# Antibody Fv design against a DUF1858 domain-containing protein

An arginine in a surface loop marks this site on the DUF1858 domain-containing protein from Rhodobacterales. Around it lie hydrophobic loop residues and helices that mix nonpolar and acidic side chains.

Target sequence: MPQPDFDDPDLPLTELFMAWPDMAESFMQRRMLCPGCLIAPFHAITDACLEYDLDEGAFREELQARIKP

Starting Fv: VH: EVKLEESGGGLVQPGGSMKLSCAASGFEFEIYLMDWVRQSPEKGLEWVAEIRTKSSNYAIHYAESVKGRFTVSRDDSKSSVYLQMNSLRAEDTGIYYCSGNNGGYWGQGTLVTVSA VL: QVVLTQSPGIMSASPGEKVTITCSASSSGGPLYWFQQKPGTSPKLWIYSASNLISGVPARFRGSGSGTSYSLTISRMEAEDAATYYCQQGDEYTVTFGGGTKLEIK

Structure prediction before any mutation:
Amino acid sequence: MPQPDFDDPDLPLTELFMAWPDMAESFMQRRMLCPGCLIAPFHAITDACLEYDLDEGAFREELQARIKP
Amino acid sequence: EVKLEESGGGLVQPGGSMKLSCAASGFEFEIYLMDWVRQSPEKGLEWVAEIRTKSSNYAIHYAESVKGRFTVSRDDSKSSVYLQMNSLRAEDTGIYYCSGNNGGYWGQGTLVTVSA
Amino acid sequence: QVVLTQSPGIMSASPGEKVTITCSASSSGGPLYWFQQKPGTSPKLWIYSASNLISGVPARFRGSGSGTSYSLTISRMEAEDAATYYCQQGDEYTVTFGGGTKLEIK
């Protein structure tokens, strides 16, 4: 089953959540607005990290840990 | 188009019960936490409850003012969230909104009036 | 948990005046949001994560602050800006709204 490239810096959050639904929990735990949904459809992980002042490297590691084998 | 539509409000006597419903569409409902928020002239906006997603085992949290009296639930297959309100008091009177995406989505609200 | 204190509770401004509304948190918490509400309508998300304007919000609005001190500023008041503004912050367990600031046009 083809999946999008998690490492693509331009991958929109809507596509991210469609491929890996459990990643949405990292955003909801922080009560973040879903930046890649209908309000901001082109936002990627980098945009969310900038807007919420998160360390992108650490946040990507947290997200990647939710990928199930 | 995102849409949240509350229903079930009305007039109820103190000590009574009422169940509110919120039907959602236009977004992937099952991955979003959902909130109930109420509003009255005396208190303004007041958060009531949240219910989280399947990946969080549907964890639930309540405002202290409603704990033990209100129960929130959701049905992902129907894209719906519910609020069962028991032992209602006059101070529970207000407009009840369901809200998603941390306040990015709001319904139109349903009025609950608790009066003798 | 977190208490959000908005100041002032009510204020009036003439067209063209600069408006500043404050929101103080009792402790540092999660992202701070601002909502605009006009009578008879649902709240609208206006500013997210302290300083980011929602699409369609006029550029005269600015959000600022961090930690426990936040503000919403309108550089030049317009009649359509008359509304009640609420700040909101949540943590892992609870969500809190400020008491609101009713902004009226003179």

All structures and outcomes here are computed rather than measured, with each variant judged by a score for its predicted interface. Numbering runs sequentially along each chain, not by an antibody scheme. Binder residues are marked VH or VL, and unmarked residues belong to the target.

In the starting model, the arginine, Arg31, forms salt bridges with VH Asp35 and VH Glu50. VL Tyr33 and VL Tyr48 meet Leu33 and Tyr52, while CDR-H2 reaches Glu25. This design is the first lead, and each variant is made from the current lead and compared with it.

1. Phenylalanine in place of VL Tyr33 is inferior by the score. This CDR-L1 tyrosine hydrogen-bonds to Tyr52 and to the backbone of Arg31 and Leu33, and its ring rests on Tyr52. The variant cannot be placed reliably on the target. Phenylalanine lacks only the hydroxyl, so those hydrogen bonds probably help fix the Fv in position.

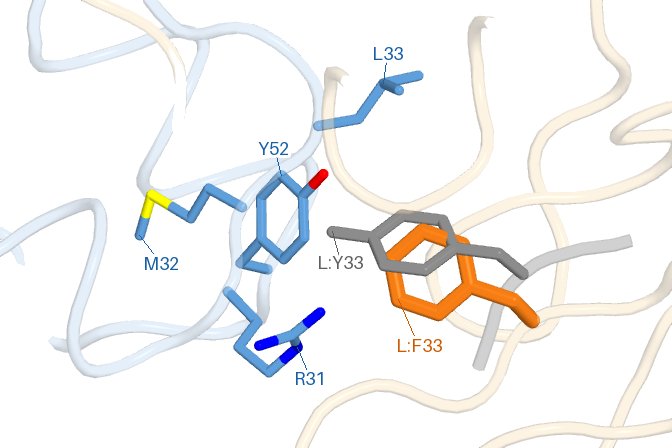
Phenylalanine in place of VL Tyr33 near Arg31, Leu33 and Tyr52, with the old side chain gray, the new one orange and target residues blue. Dashes in these pictures mark polar contacts in a single prediction; only those that persist from model to model count as bonds in the text.

2. Lysine in place of VH Thr53 also proves inferior. The threonine, in CDR-H2, has no consistent contact with the target, and the lysine variant yields no trustworthy pose. The contacts leave this loss unexplained.

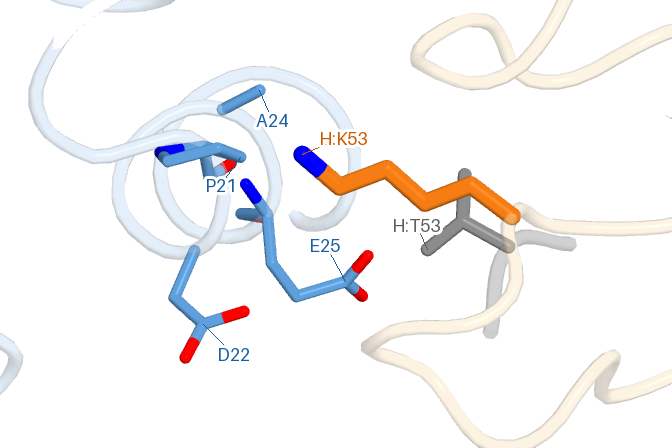
Lysine in place of VH Thr53, overlaid on the earlier pose beside Pro21, Asp22, Ala24 and Glu25.

3. With phenylalanine in place of VH Ser55, the variant is superior by the score and becomes the current lead. The CDR-H2 serine only grazes Asp22, whereas the ring lies against both Pro21 and Asp22. VH Ile31 also gains Pro21 and VH Ser56 packs against Glu25, though VH Asn101 stops packing on Cys34. Aromatic faces pair well with proline rings, which may account for the gain.

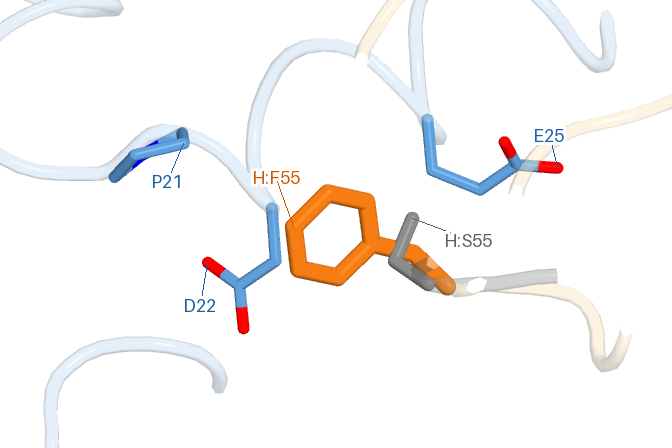
Phenylalanine in place of VH Ser55, with Pro21, Asp22 and Glu25.

4. Glutamate in place of VH Phe55 is far inferior. The ring that covers Pro21 and Asp22 is gone, and no dependable pose emerges. A carboxylate is a poor partner for proline and would probably be repelled by Asp22 and Glu25.

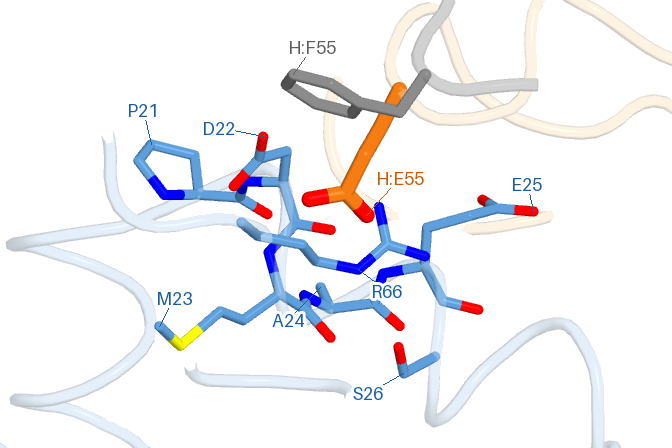
Glutamate in place of VH Phe55, overlaid on the earlier pose near Pro21, Asp22, Glu25 and Arg66.

5. Alanine in place of VH Phe55 is likewise inferior by a wide margin, again with an uncertain pose. Alanine brings no charge, so repulsion is not needed to spoil this position. Losing the ring's cover of Pro21 and Asp22 appears to be enough.

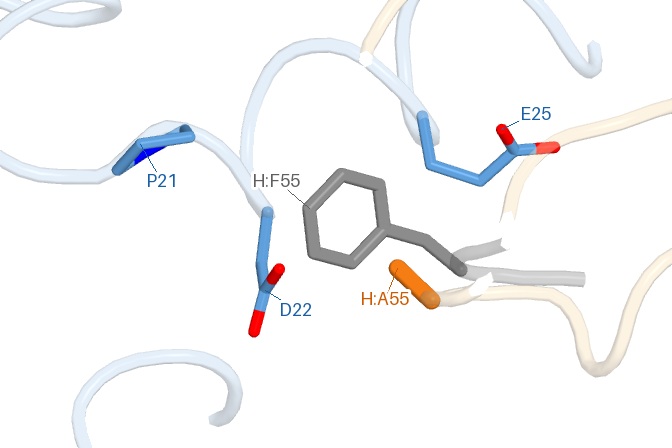
Alanine in place of VH Phe55, with Pro21, Asp22 and Glu25.

6. By the score, isoleucine in place of VL Tyr33 is inferior. In the current lead, the tyrosine touches Leu33 and hydrogen-bonds to Tyr52 and the Arg31 backbone. Isoleucine holds no lasting contact. The backbone of VL Asp91 gains a hydrogen bond to Arg31, but VH Ile31 leaves Pro21 and Ala24. Together with the phenylalanine swap, this suggests that hydrophobic bulk cannot replace a hydroxyl held out on a ring.

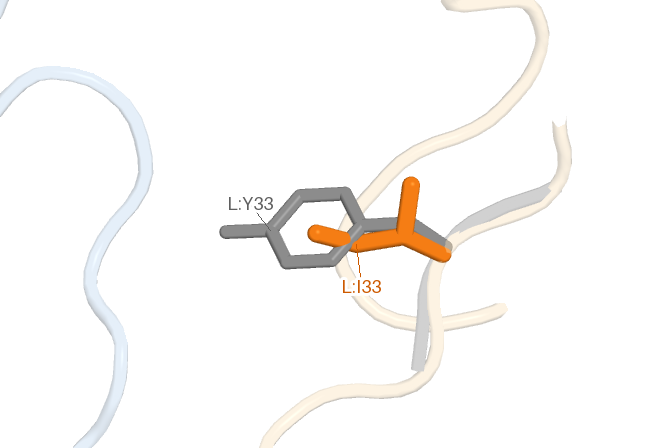
Isoleucine in place of VL Tyr33, with the old binder overlaid on the new pose and no target residue close enough to draw.

7. Tyrosine in place of VH Arg52 leaves the score about level, so the arginine stays. This CDR-H2 arginine sits close to the like charge of Arg31. Tyrosine removes that pairing and lies against Met28 and Gln29, while VL Val95 loses touch with Arg31. The gains and losses may simply cancel.

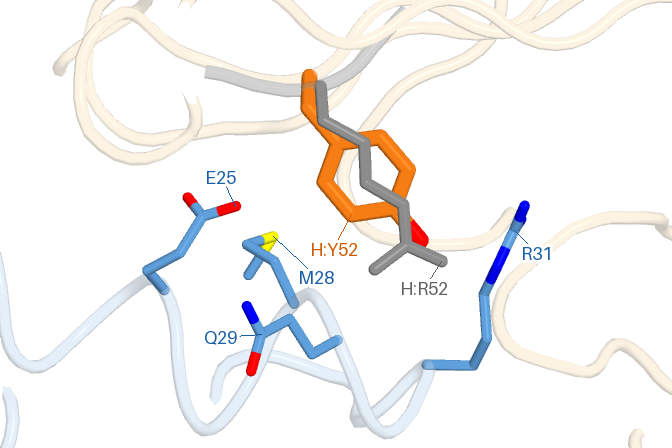
Tyrosine in place of VH Arg52, with Glu25, Met28, Gln29 and Arg31.

8. Leucine in place of VH Phe55 comes out inferior. It keeps Pro21 but no longer reaches Asp22, and VH Ile31 loses Phe17, Pro21 and Ala24. New contacts elsewhere, including VH Thr53 with Met28, do not compensate. Leucine gives up less than alanine or glutamate, which fits a preference for a large nonpolar side chain, ideally a flat one.

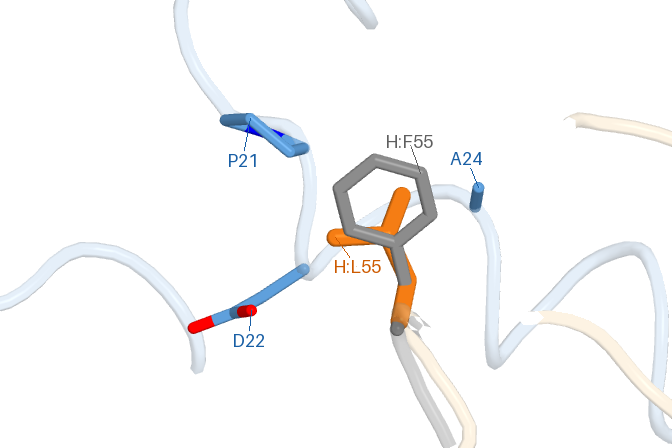
Leucine in place of VH Phe55 near Pro21, Asp22 and Ala24, with the old binder overlaid on the new pose.

9. The variant with histidine in place of VL Ser49 is inferior by the score. The CDR-L2 serine hydrogen-bonds to the Glu51 backbone and touches Tyr52. Histidine keeps both contacts and adds packing on Glu51, yet Tyr52 loses its contact with VL Pro31 and its hydrogen bond to VL Tyr33. The larger side chain seems to disturb its neighbors' hold on the target.

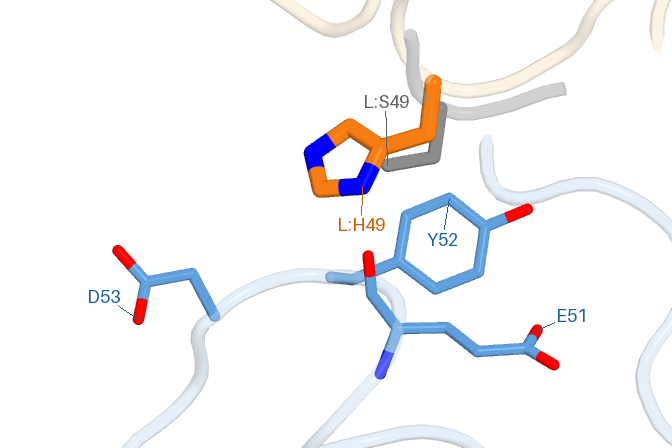
Histidine in place of VL Ser49, with Glu51, Tyr52 and Asp53.

10. Tryptophan in place of VH Tyr105 ranks as inferior. The tyrosine, at the end of CDR-H3, rests on Leu38, whereas tryptophan meets Cys37 instead. VH Asn101 trades Leu33 for Cys34, VH Ile31 loses Pro21, and VH Leu33 loses Arg31. The bigger ring may shift the Fv enough to loosen contacts well away from the swap.

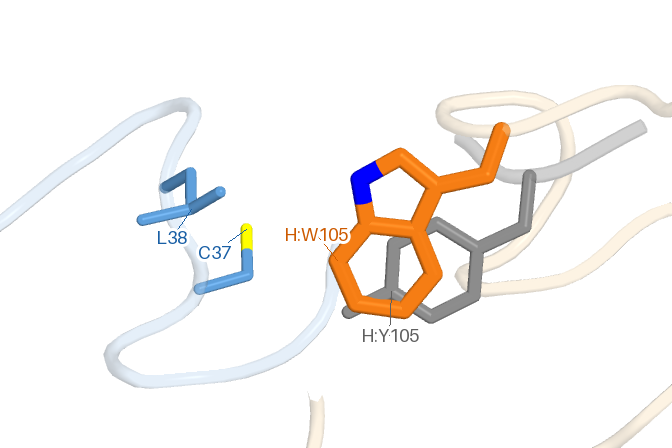
Tryptophan in place of VH Tyr105, with Cys37 and Leu38.

11. Asparagine in place of VH Arg52 is greatly inferior. It removes the positive charge beside Arg31, but the prediction no longer settles on a pose. Since tyrosine is tolerated here, the position probably needs size and reach more than a particular charge.

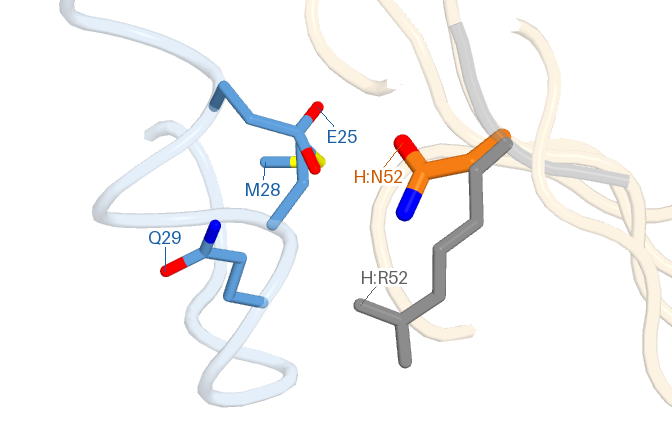
Asparagine in place of VH Arg52, overlaid on the earlier pose near Glu25, Met28 and Gln29.

12. Methionine in place of VH Glu28 is superior by the score and is carried forward as the current lead. The CDR-H1 glutamate has no stable partner, while methionine packs against the target's Met18. VH Arg52 also gains a hydrogen bond to the backbone of the target's Met28, and VH Ser56 stops packing on Glu25. A flexible nonpolar side chain plausibly extends the interface onto a patch that a carboxylate cannot use.

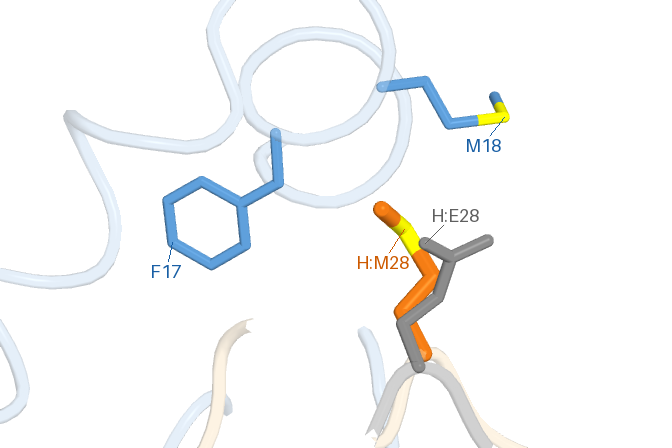
Methionine in place of VH Glu28, with Phe17 and Met18.

13. With lysine in place of VL Ser49, the variant is far inferior. Like histidine, lysine keeps the serine's contacts with the Glu51 backbone and Tyr52 and adds packing on Glu51, but it forms no salt bridge. Across the interface, VH Leu33 loses Met28 and Arg31, and VH Arg52 loses its bond to the Met28 backbone. Both swaps at this position suggest that extra bulk unsettles the fit elsewhere.

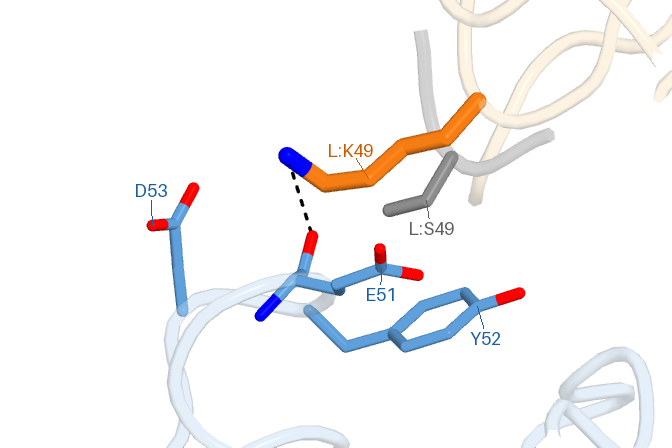
Lysine in place of VL Ser49, with Glu51, Tyr52 and Asp53.

14. Histidine in place of VH Asn102 makes no real difference to the score and is not kept. The CDR-H3 asparagine touches Arg31 and hydrogen-bonds to it. Histidine gives up that bond and packs against Arg31 and Met32. Arg31 gains VL Pro31 and the VL Asp91 backbone as partners, but loses VH Leu33 and its salt bridge with VH Asp35. It seems to accept more than one arrangement of neighbors.

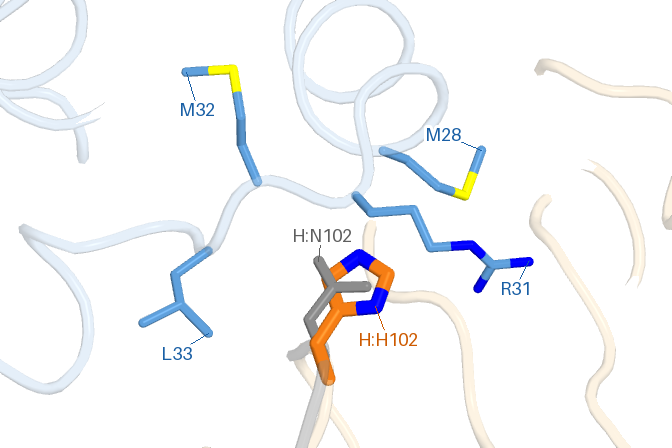
Histidine in place of VH Asn102, with Met28, Arg31, Met32 and Leu33.

15. Phenylalanine in place of VH Leu33 is superior by the score and takes over as the current lead. The CDR-H1 leucine touches Met28 and Arg31, while the ring spreads along the helix over Glu25, Met28 and Gln29. VH Ser56 gains a hydrogen bond to Glu25. Arg31 again picks up VL Pro31 and the VL Asp91 backbone and loses VH Asp35. That exchange also occurs in variant 14 without benefit, so broader cover of the helix is the likelier cause.

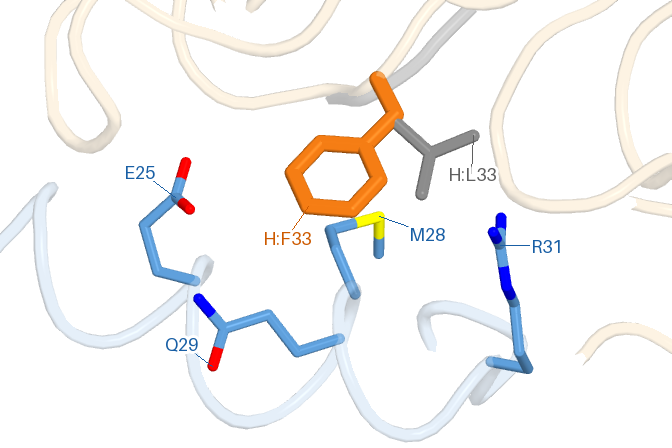
Phenylalanine in place of VH Leu33, with Glu25, Met28, Gln29 and Arg31.

The best design carries three swaps, all in VH: methionine in place of Glu28, phenylalanine in place of Leu33 and phenylalanine in place of Ser55. It is far superior to the start by the score, although its predicted interface is only moderately confident.

Final Fv: VH: EVKLEESGGGLVQPGGSMKLSCAASGFMFEIYFMDWVRQSPEKGLEWVAEIRTKFSNYAIHYAESVKGRFTVSRDDSKSSVYLQMNSLRAEDTGIYYCSGNNGGYWGQGTLVTVSA VL: QVVLTQSPGIMSASPGEKVTITCSASSSGGPLYWFQQKPGTSPKLWIYSASNLISGVPARFRGSGSGTSYSLTISRMEAEDAATYYCQQGDEYTVTFGGGTKLEIK

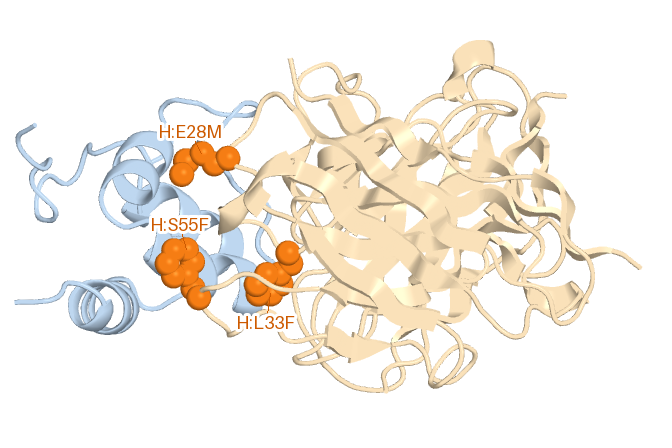
The final complex, with the target pale blue, the binder pale orange and the side chains that differ from the start as orange spheres.

For this target, the predictions favor nonpolar cover of the helical surface from Phe17 to Gln29. That means methionine at VH 28 against Met18, an aromatic ring at VH 55 over Pro21 and Asp22, and another at VH 33 across Glu25, Met28 and Gln29. VH Ile31 adds contact with Phe17, Pro21 and Ala24, and VH 52 needs a large side chain, either arginine or tyrosine.

Around the loop, the favored model pairs Arg31 with the acid of VH Glu50, lays VH Asn101 against Leu33 and Cys34, and accepts asparagine or histidine at VH 102. VL 33 needs tyrosine, probably for its hydrogen bonds to the loop backbone and Tyr52. Beside it, VL Tyr48 and a small serine at VL 49 hold Glu51 and Tyr52.

The predictions weigh against small or acidic residues at VH 55, a short side chain at VH 52, bulk at VL 49, loss of the VL 33 hydroxyl, lysine at VH 53 and tryptophan at VH 105.